At the middle of this binding site sits a phenylalanine, exposed on a helix and ringed by leucines, tyrosines and a tryptophan. It belongs to a globin, the target here, and the binder is a nanobody that reaches it with all three of its loops (CDRs). Every structure and every binding effect described below is computed; none of it has been measured.

Target globin: MAMLYDEVGGSEFFVRLVDCFYEGVVQDIVLWPLYPDHDDLAGARERLTLFLIQYWGGPTTYSDERGHPRLRQRHFPFAIGELERDRWMLHMQAAVDECATDPNIHAQLTEYMTNAAQHMINR

Starting nanobody: QVQLVESGGGLVQPGGSLRLSCAASGISLRFVDVGWYRQAPGKQRELVARSDLFGSIDYADSVKGRFTISRDNDKSTVYLQMNSLKPEDTAVYYCNIAVINLLLMDDEDSWGQGTQVTVSS

Predicted structure:
């Protein structure tokens, strides 16, 4: 019925959520070195914001800007283990705690983020 | 590790049908884009069908209306139903999964070994 995107008031919520998340990331000695170009953080923030917006029922900007699956740029491999996953989740949980005051919204976001983190390990 | 195993290829007459399967292990399909690509001898690999994690589906013009991509997330399996097959569909068909890593927002592709489809008149 109602999409979470609409329930949280639209794109502004996800912008805040991602901003709060990255405030933690830039200070985290485990996560910050994983970003290949510290000048590229603005791009990573925007991509995550647009992805979450679309995933939860907002505009399809993320897909539109990435296009259909054309030949994608190769991801440069980084070793991501349990420590990195846990630190990612630490900052994301803090952001959800700060931004999602409605318990139903909080639960849905927490569940999604917990599941997404499980698939982050690549070693 | 993510592993993709295709099956269901074979030899078929023009106008026939085949159903390709791609069994995925080591990954939940809920968080991935899935796709089928094909490569005919002497040609570049080309997109056949793709289903993104948002539910959007895209087909190459040459197969639209004849092929259907689907997925069963509970069985971790991706399908390609191929109807009204033509000799031009002869190729090795590859399963592709692209995982979006939320840490860096980059894609990480996995490919199957391929399964041969031959449409012979």
């Amino acid at each position: 019925m109602a999409m979470l995107y609409d329930e949280v008031g639209g794109s502004e919520f996800f912008v805040r959520l991602v901003d709060c998340f990255y405030e933690g990331v830039v200070q985290d000695i485990v996560l910050w070195p994983l970003y290949p170009d510290h000048d590229d953080l603005a791009g990573a923030r925007e991509r995550l914001t647009l992805f979450l917006i679309q995933y939860w029922g907002g505009p399809t900007t993320y897909s539109d800007e990435r296009g259909h699956p054309r030949l994608r740029q190769r991801h440069f491999p980084f070793a991501i283990g349990e420590l990195e996953r846990d630190r990612w989740m630490l900052h994301m949980q803090a952001a959800v705690d700060e931004c999602a005051t409605d318990p139903n919204i909080h639960a849905q976001l927490t569940e999604y983020m917990t599941n997404a983190a499980q698939h982050m390990i690549n070693r | 590790q993510v592993q993709l195993v295709e099956s269901g290829g074979g030899l078929v007459q023009p106008g026939g049908s085949l159903r390709l399967s791609c069994a995925a292990s080591g990954i939940s399909l809920r968080f991935v884009d899935v796709g089928w690509y094909r490569q005919a001898p002497g040609k570049q690999r080309e997109l056949v069908a793709r289903s993104d994690l948002f539910g959007s589906i895209d087909y190459a013009d040459s197969v639209k209306g004849r092929f259907t991509i689907s997925r069963d997330n509970d069985k971790s399996t991706v399908y390609l139903q191929m109807n009204s097959l033509k000799p031009e569909d002869t190729a090795v068909y590859y399963c592709n999964i692209a995982v979006i890593n939320l840490l860096l927002m980059d894609d990480e592709d996995s490919w199957g070994q391929g399964t041969q489809v031959t449409v012979s008149s």

Residues are numbered sequentially along each chain. The central phenylalanine is the target's Phe51. In the starting model, the binder's Leu53, Phe54, Ile100, Leu102 and Met105 all lie against it. Nearby, the binder's Leu103 fills a pocket lined by target Leu34, Tyr35, Trp88 and Met120, and acidic residues late in CDR3 face target arginines. Each step below tries a mutation on the baseline, meaning the best design so far.

## Step 1: aspartate 109 to glutamate

Would aspartate 109 to glutamate be considered an affinity-maturing change? Yes, it is predicted to mature affinity, and it joins the baseline. Asp109, in the binder's CDR3, forms a salt bridge with target Arg72. Glu109 keeps the negative charge on a longer side chain, but the model shows it only grazing target Arg74. The contacts therefore don't explain the gain.

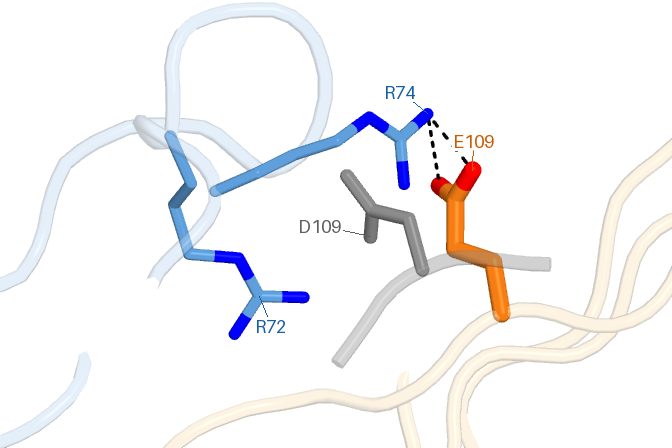
Aspartate 109 to glutamate, with the old side chain in gray, the new one in orange and target Arg72 and Arg74 in blue. These views use one predicted model apiece and draw its polar contacts as dashes; only those that persist from model to model count as bonds in the text.

## Step 2: leucine 104 to valine

Would the leucine 104 to valine variant hurt the binder's grip on the target? No, binding is expected to hold about steady, so the baseline stays as it was. Leu104 in CDR3 rests on target Phe78. The shorter Val104 loses that contact and lightly meets target Arg47, while the neighboring Val99 settles against target His119. One small greasy contact gone and another gained may roughly cancel out.

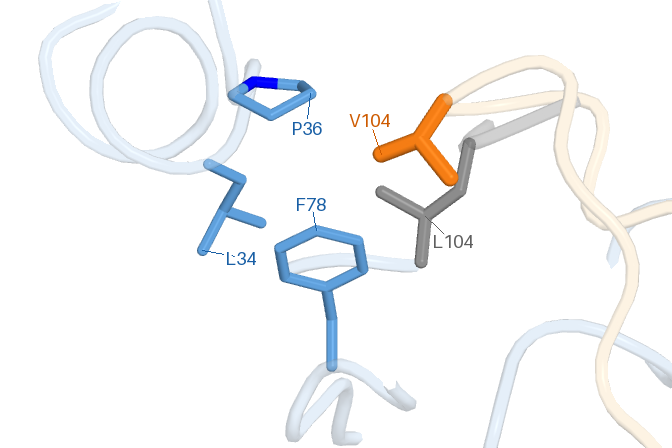
Leucine 104 to valine, shown with target Leu34, Pro36 and Phe78.

## Step 3: four CDR3 mutations together

Which direction does the affinity for the target move with valine 99 to leucine, leucine 104 to valine, aspartate 106 to isoleucine and glutamate 108 to isoleucine? Upward, by prediction, and all four enter the baseline. Leu99 now sits firmly against target His119. Val104 touches target Tyr35 and Phe76, and its backbone hydrogen-bonds to Arg47. Ile106 covers Phe76, which Asp106 only brushed. Ile108 gives up Glu108's hydrogen bond to target Asn122 and finds no steady partner. The added greasy contact plausibly outweighs that loss, though the four are not separated here.

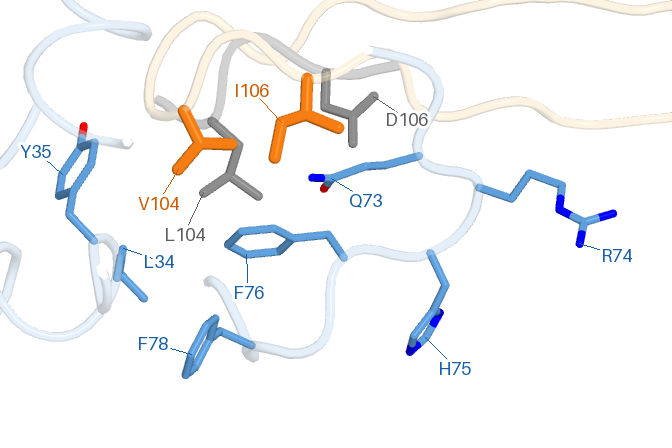
Leucine 104 to valine and aspartate 106 to isoleucine, near target Tyr35, Arg74, Phe76 and Phe78.

## Step 4: arginine 30 to glycine

Is the arginine 30 to glycine variant a poorer binder of the target than the baseline? Yes, a poorer binder by prediction, and it is not kept. Arg30, in CDR1, makes a salt bridge with target Glu111. Glycine has no side chain to replace it and touches nothing steadily. Val104's backbone hydrogen bond to Arg47 goes too. Losing the charge pair probably accounts for part of the drop.

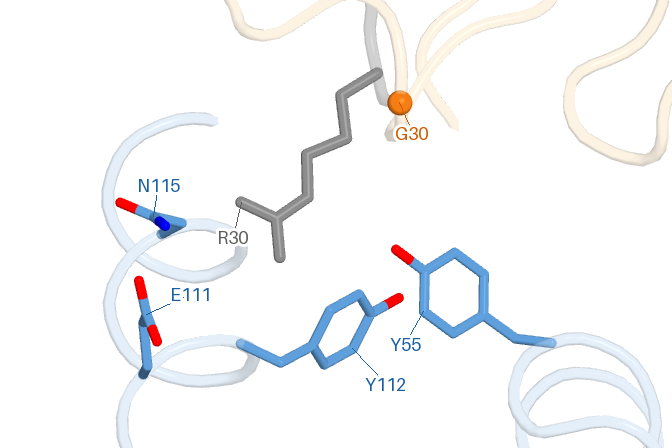
Arginine 30 to glycine, beside target Tyr55, Glu111, Tyr112 and Asn115.

## Step 5: leucine 103 to phenylalanine

Would leucine 103 to phenylalanine tighten or loosen the grip on the target? Loosen it, the model predicts, so the baseline keeps its leucine. Phe103 actually touches more of the pocket, adding target Leu31, Phe76 and Ile80 to the leucine's partners, and its backbone still hydrogen-bonds to Tyr35. But contacts around it disappear: Asn101's hydrogen bond to the backbone of target Met120, Val104's backbone bond to Arg47, and Met105's contact with Ala44. The larger ring may fit only at its neighbors' expense.

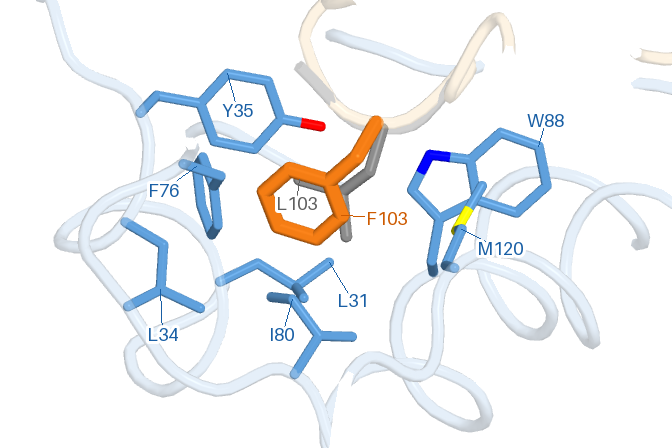
Leucine 103 to phenylalanine, in the pocket formed by target Leu34, Tyr35, Ile80, Trp88 and Met120.

## Step 6: arginine 30 to glutamine

Would arginine 30 to glutamine be considered an affinity-maturing change? No, it is predicted to erode affinity, and the baseline is unchanged. Glutamine is polar but uncharged, so the salt bridge with target Glu111 is lost, leaving a faint touch on target Tyr55. Val104's backbone hydrogen bond to Arg47 also vanishes, as it did with glycine. Polarity without charge does not seem to be enough here.

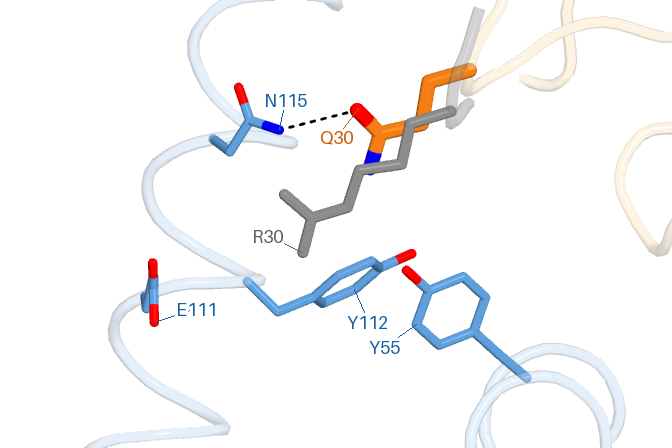
Arginine 30 to glutamine, beside target Tyr55, Glu111, Tyr112 and Asn115.

## Step 7: leucine 103 to isoleucine

Would the leucine 103 to isoleucine variant hurt the binder's grip on the target? Yes, it is predicted to weaken binding, and it is set aside. Isoleucine is as greasy as leucine but branches differently. Ile103 keeps target Trp88, Met120 and the backbone hydrogen bond to Tyr35, and gains Ile80, but no longer lies against Leu34 or Tyr35's side chain. Arg30's salt bridge with Glu111 is lost as well. The pocket appears sensitive to shape as well as greasiness.

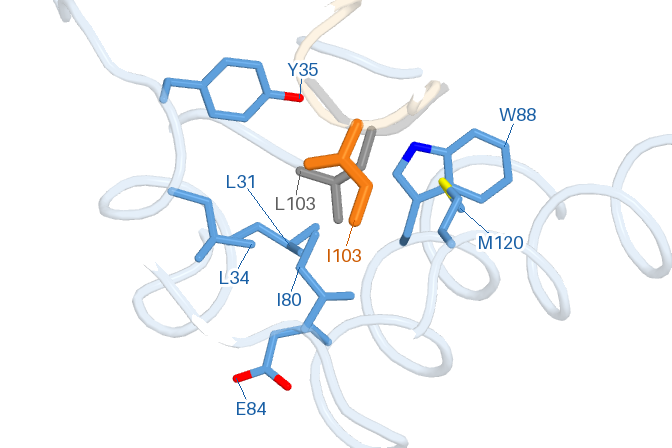
Leucine 103 to isoleucine, with target Leu34, Tyr35, Ile80, Trp88 and Met120.

## Step 8: four mutations across CDR1 and CDR3

Which direction does the affinity for the target move with isoleucine 27 to threonine, phenylalanine 31 to glycine, leucine 102 to glutamine and aspartate 107 to leucine? Sharply downward, by prediction, and none is kept. Thr27 merely grazes target His119. Gly31 abandons the contacts Phe31 made with target Tyr112, Asn115, Ala116 and His119. Gln102 gains a hydrogen bond to Tyr112 but leaves Leu48, and Leu107 cannot continue Asp107's salt bridge with Arg66. Lost greasy surface and lost charge pairing could both contribute; the bundle can't say which matters most.

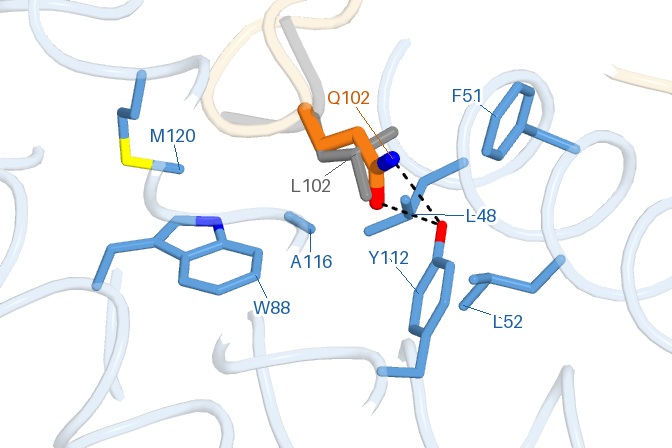
Leucine 102 to glutamine, one of the four mutations, near target Leu48, Phe51, Trp88 and Tyr112.

## Step 9: serine 28 to aspartate

Is the serine 28 to aspartate variant a poorer binder of the target than the baseline? No, it is predicted to be a better one, and Asp28 is carried forward. Both residues, in CDR1, lie against target His119, but with aspartate the binder's backbone also hydrogen-bonds to that histidine. Leu102 picks up target Ala116, and Leu103 picks up Ile80. A negative charge beside a histidine, which can carry a positive one, may help, even with target Glu111 not far away.

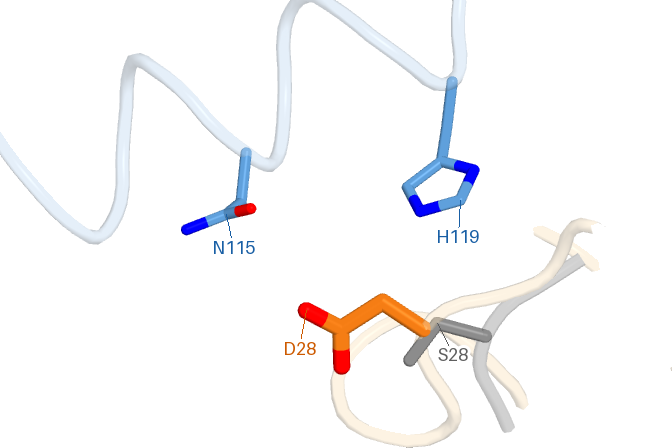
Serine 28 to aspartate, beside target Asn115 and His119.

## Step 10: phenylalanine 31 to isoleucine

Would phenylalanine 31 to isoleucine tighten or loosen the grip on the target? Loosen it, and by a large margin in the prediction, so Phe31 stays. Phe31 spreads over target Tyr112, Asn115, Ala116 and His119; Ile31 holds only His119. Asp28's backbone hydrogen bond and Arg30's salt bridge also drop out. Isoleucine is greasy too, so the likely shortfall is the breadth of the aromatic ring.

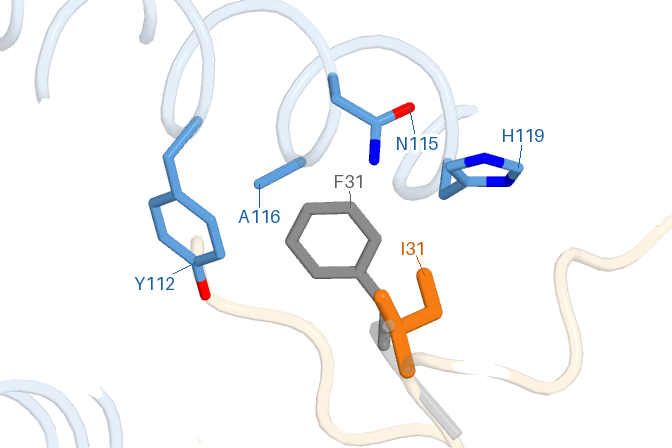
Phenylalanine 31 to isoleucine, over target Tyr112, Asn115, Ala116 and His119.

## Step 11: arginine 30 to glycine, on the new baseline

With Asp28 now in place, would arginine 30 to glycine be considered an affinity-maturing change? No, it is again predicted to erode affinity, and the baseline stands. The salt bridge with target Glu111 disappears, and Leu102 loses its contact with Ala116. The missing charge pair remains a reasonable partial explanation.

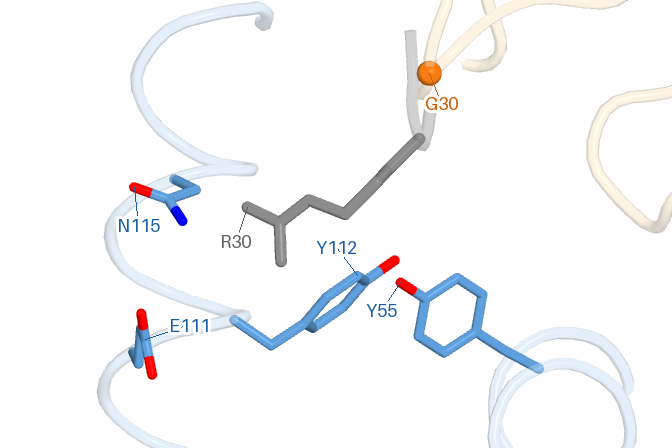
Arginine 30 to glycine in the Asp28 background, with target Tyr55, Glu111, Tyr112 and Asn115.

## Step 12: isoleucine 100 to phenylalanine

Would the isoleucine 100 to phenylalanine variant hurt the binder's grip on the target? Yes, weaker binding is predicted, and Ile100 remains. In CDR3, Ile100 rests on target Phe51. Phe100 does so too and adds Tyr62. Meanwhile Leu102 trades Tyr112 and Ala116 for Trp88, and Val104 leaves Tyr35. The bulkier ring may be displacing its neighbors.

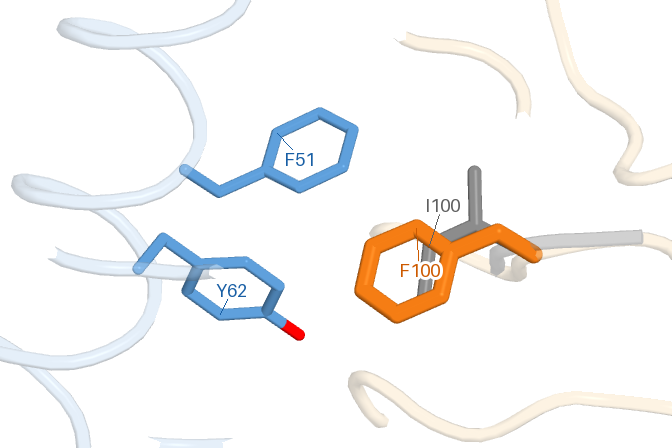
Isoleucine 100 to phenylalanine, against target Phe51 and Tyr62.

## Step 13: four mutations across all three loops

Which direction does the affinity for the target move with arginine 30 to histidine, phenylalanine 54 to tyrosine, leucine 102 to phenylalanine and leucine 103 to lysine? Far downward, by prediction, and all four are dropped. The model doesn't settle on a trustworthy arrangement for this variant, so its new contacts can't be read. What is at stake is clear from the baseline: Arg30's salt bridge, Phe54's contacts with target Phe51, Gln54, Tyr55 and Tyr62, and two leucines in greasy surroundings. A charged lysine at 103 suits such a pocket poorly, though its share of the loss is unknown.

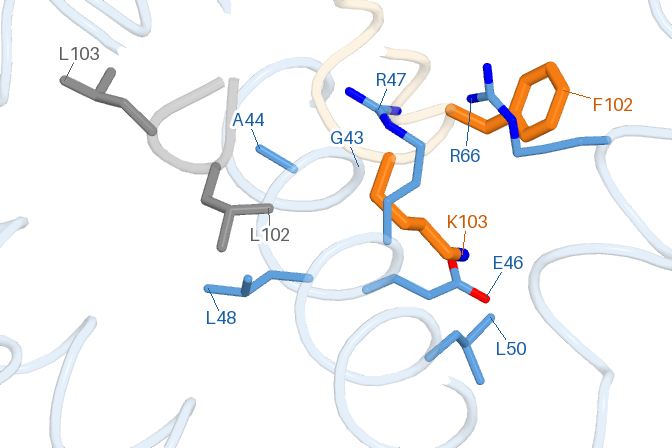
Leucine 102 to phenylalanine and leucine 103 to lysine, laid onto the earlier design's pose near target Ala44, Arg47, Leu48 and Arg66.

## Step 14: leucine 53 to lysine

Is the leucine 53 to lysine variant a poorer binder of the target than the baseline? No, a better one is predicted, and Lys53 joins the baseline. In CDR2, both side chains lie against target Phe51. Elsewhere, Leu102 swaps Tyr112 for Trp88, Leu103 loses Ile80, and Asn101 loses its hydrogen bond to Met120's backbone. On balance these contacts don't explain the gain.

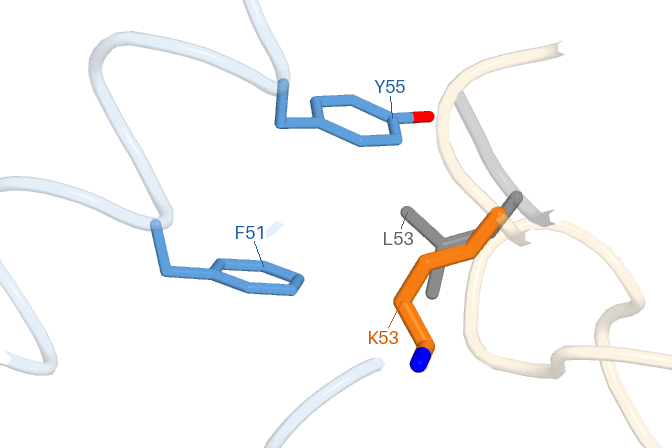
Leucine 53 to lysine, near target Phe51 and Tyr55.

## Step 15: four mutations, three in CDR1 and CDR2 and one in CDR3

Would glycine 26 to valine, aspartate 33 to asparagine, arginine 50 to phenylalanine and leucine 99 to phenylalanine tighten or loosen the grip on the target? Loosen it, by prediction, and the baseline is unchanged. Val26 gains a backbone hydrogen bond to target His119, residue 33 touches nothing steadily either way, and Phe99 stays on His119 as Leu99 did. Phe50, however, loses Arg50's hydrogen bond to target His68 and most of its contact with Pro69. Swapping a polar, charged group for a greasy ring there is a plausible cause, but not an isolated one.

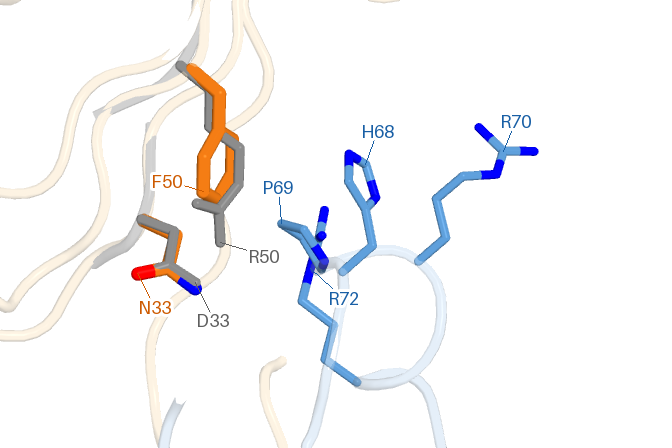
Arginine 50 to phenylalanine and aspartate 33 to asparagine, near target His68, Pro69, Arg70 and Arg72.

## Step 16: arginine 30 to lysine

Would arginine 30 to lysine be considered an affinity-maturing change? No, it is predicted to erode affinity badly, and Arg30 stays. Lysine keeps both the positive charge and the salt bridge with target Glu111. Yet Asp28 lets go of His119 and Phe31 leaves Ala116, despite new contacts from Ile27, Lys53 and Leu102. Charge alone evidently doesn't satisfy this position, and the contacts only partly explain so large a drop.

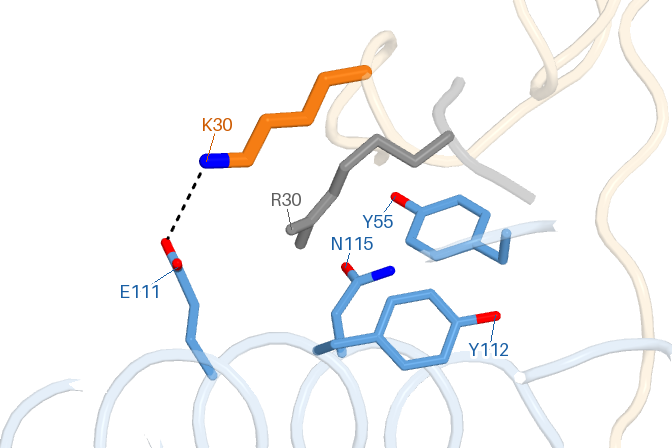
Arginine 30 to lysine, beside target Tyr55, Glu111, Tyr112 and Asn115.

## The best design and what this target wants

The best design is the baseline from step 14, predicted to bind far better than the start. It carries Asp28, Lys53, Leu99, Val104, Ile106, Ile108 and Glu109.

Final nanobody: QVQLVESGGGLVQPGGSLRLSCAASGIDLRFVDVGWYRQAPGKQRELVARSDKFGSIDYADSVKGRFTISRDNDKSTVYLQMNSLKPEDTAVYYCNIALINLLVMIDIESWGQGTQVTVSS

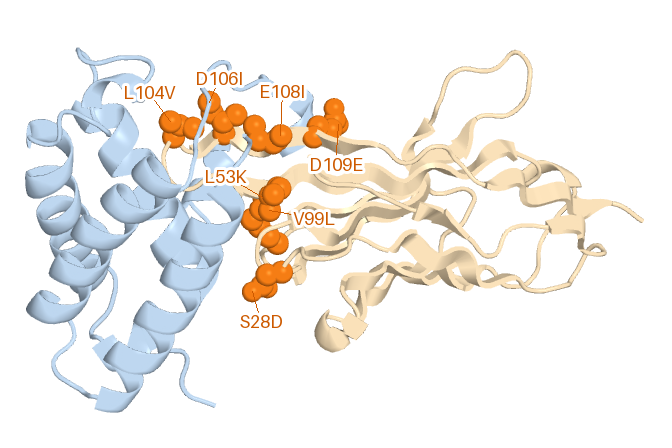
The whole final complex, with the target in pale blue, the binder in pale orange and the side chains that differ from the start as orange spheres.

The predictions favor a greasy core with charges placed around it. In CDR1, keep a broad aromatic at 31 for target Tyr112, Asn115, Ala116 and His119; isoleucine falls far short. Keep arginine at 30, facing Glu111, since glycine, glutamine and even lysine all lose ground. Aspartate at 28 suits the neighborhood of His119.

In CDR3, position 103 wants leucine itself: phenylalanine and isoleucine both do worse in the pocket around Trp88. Isoleucine at 100 is favored over phenylalanine against Phe51. Position 104 tolerates leucine or valine, and glutamate is preferred to aspartate at 109. Greasy residues at 99, 106 and 108 came as a group with valine 104, so their separate worth is open.

In CDR2, lysine beats leucine at 53, for reasons the contacts leave unclear. Phe54 and Arg50, like Leu102 in CDR3, hold substantial contacts, but were changed only in bundles that did worse, so keeping them is prudent rather than proven. Above all, avoid trimming the ring at 31, replacing Arg30, or counting on a bigger side chain in the core just because it touches more: at 100 and 103, the larger ring gains contacts and is still predicted to bind less well.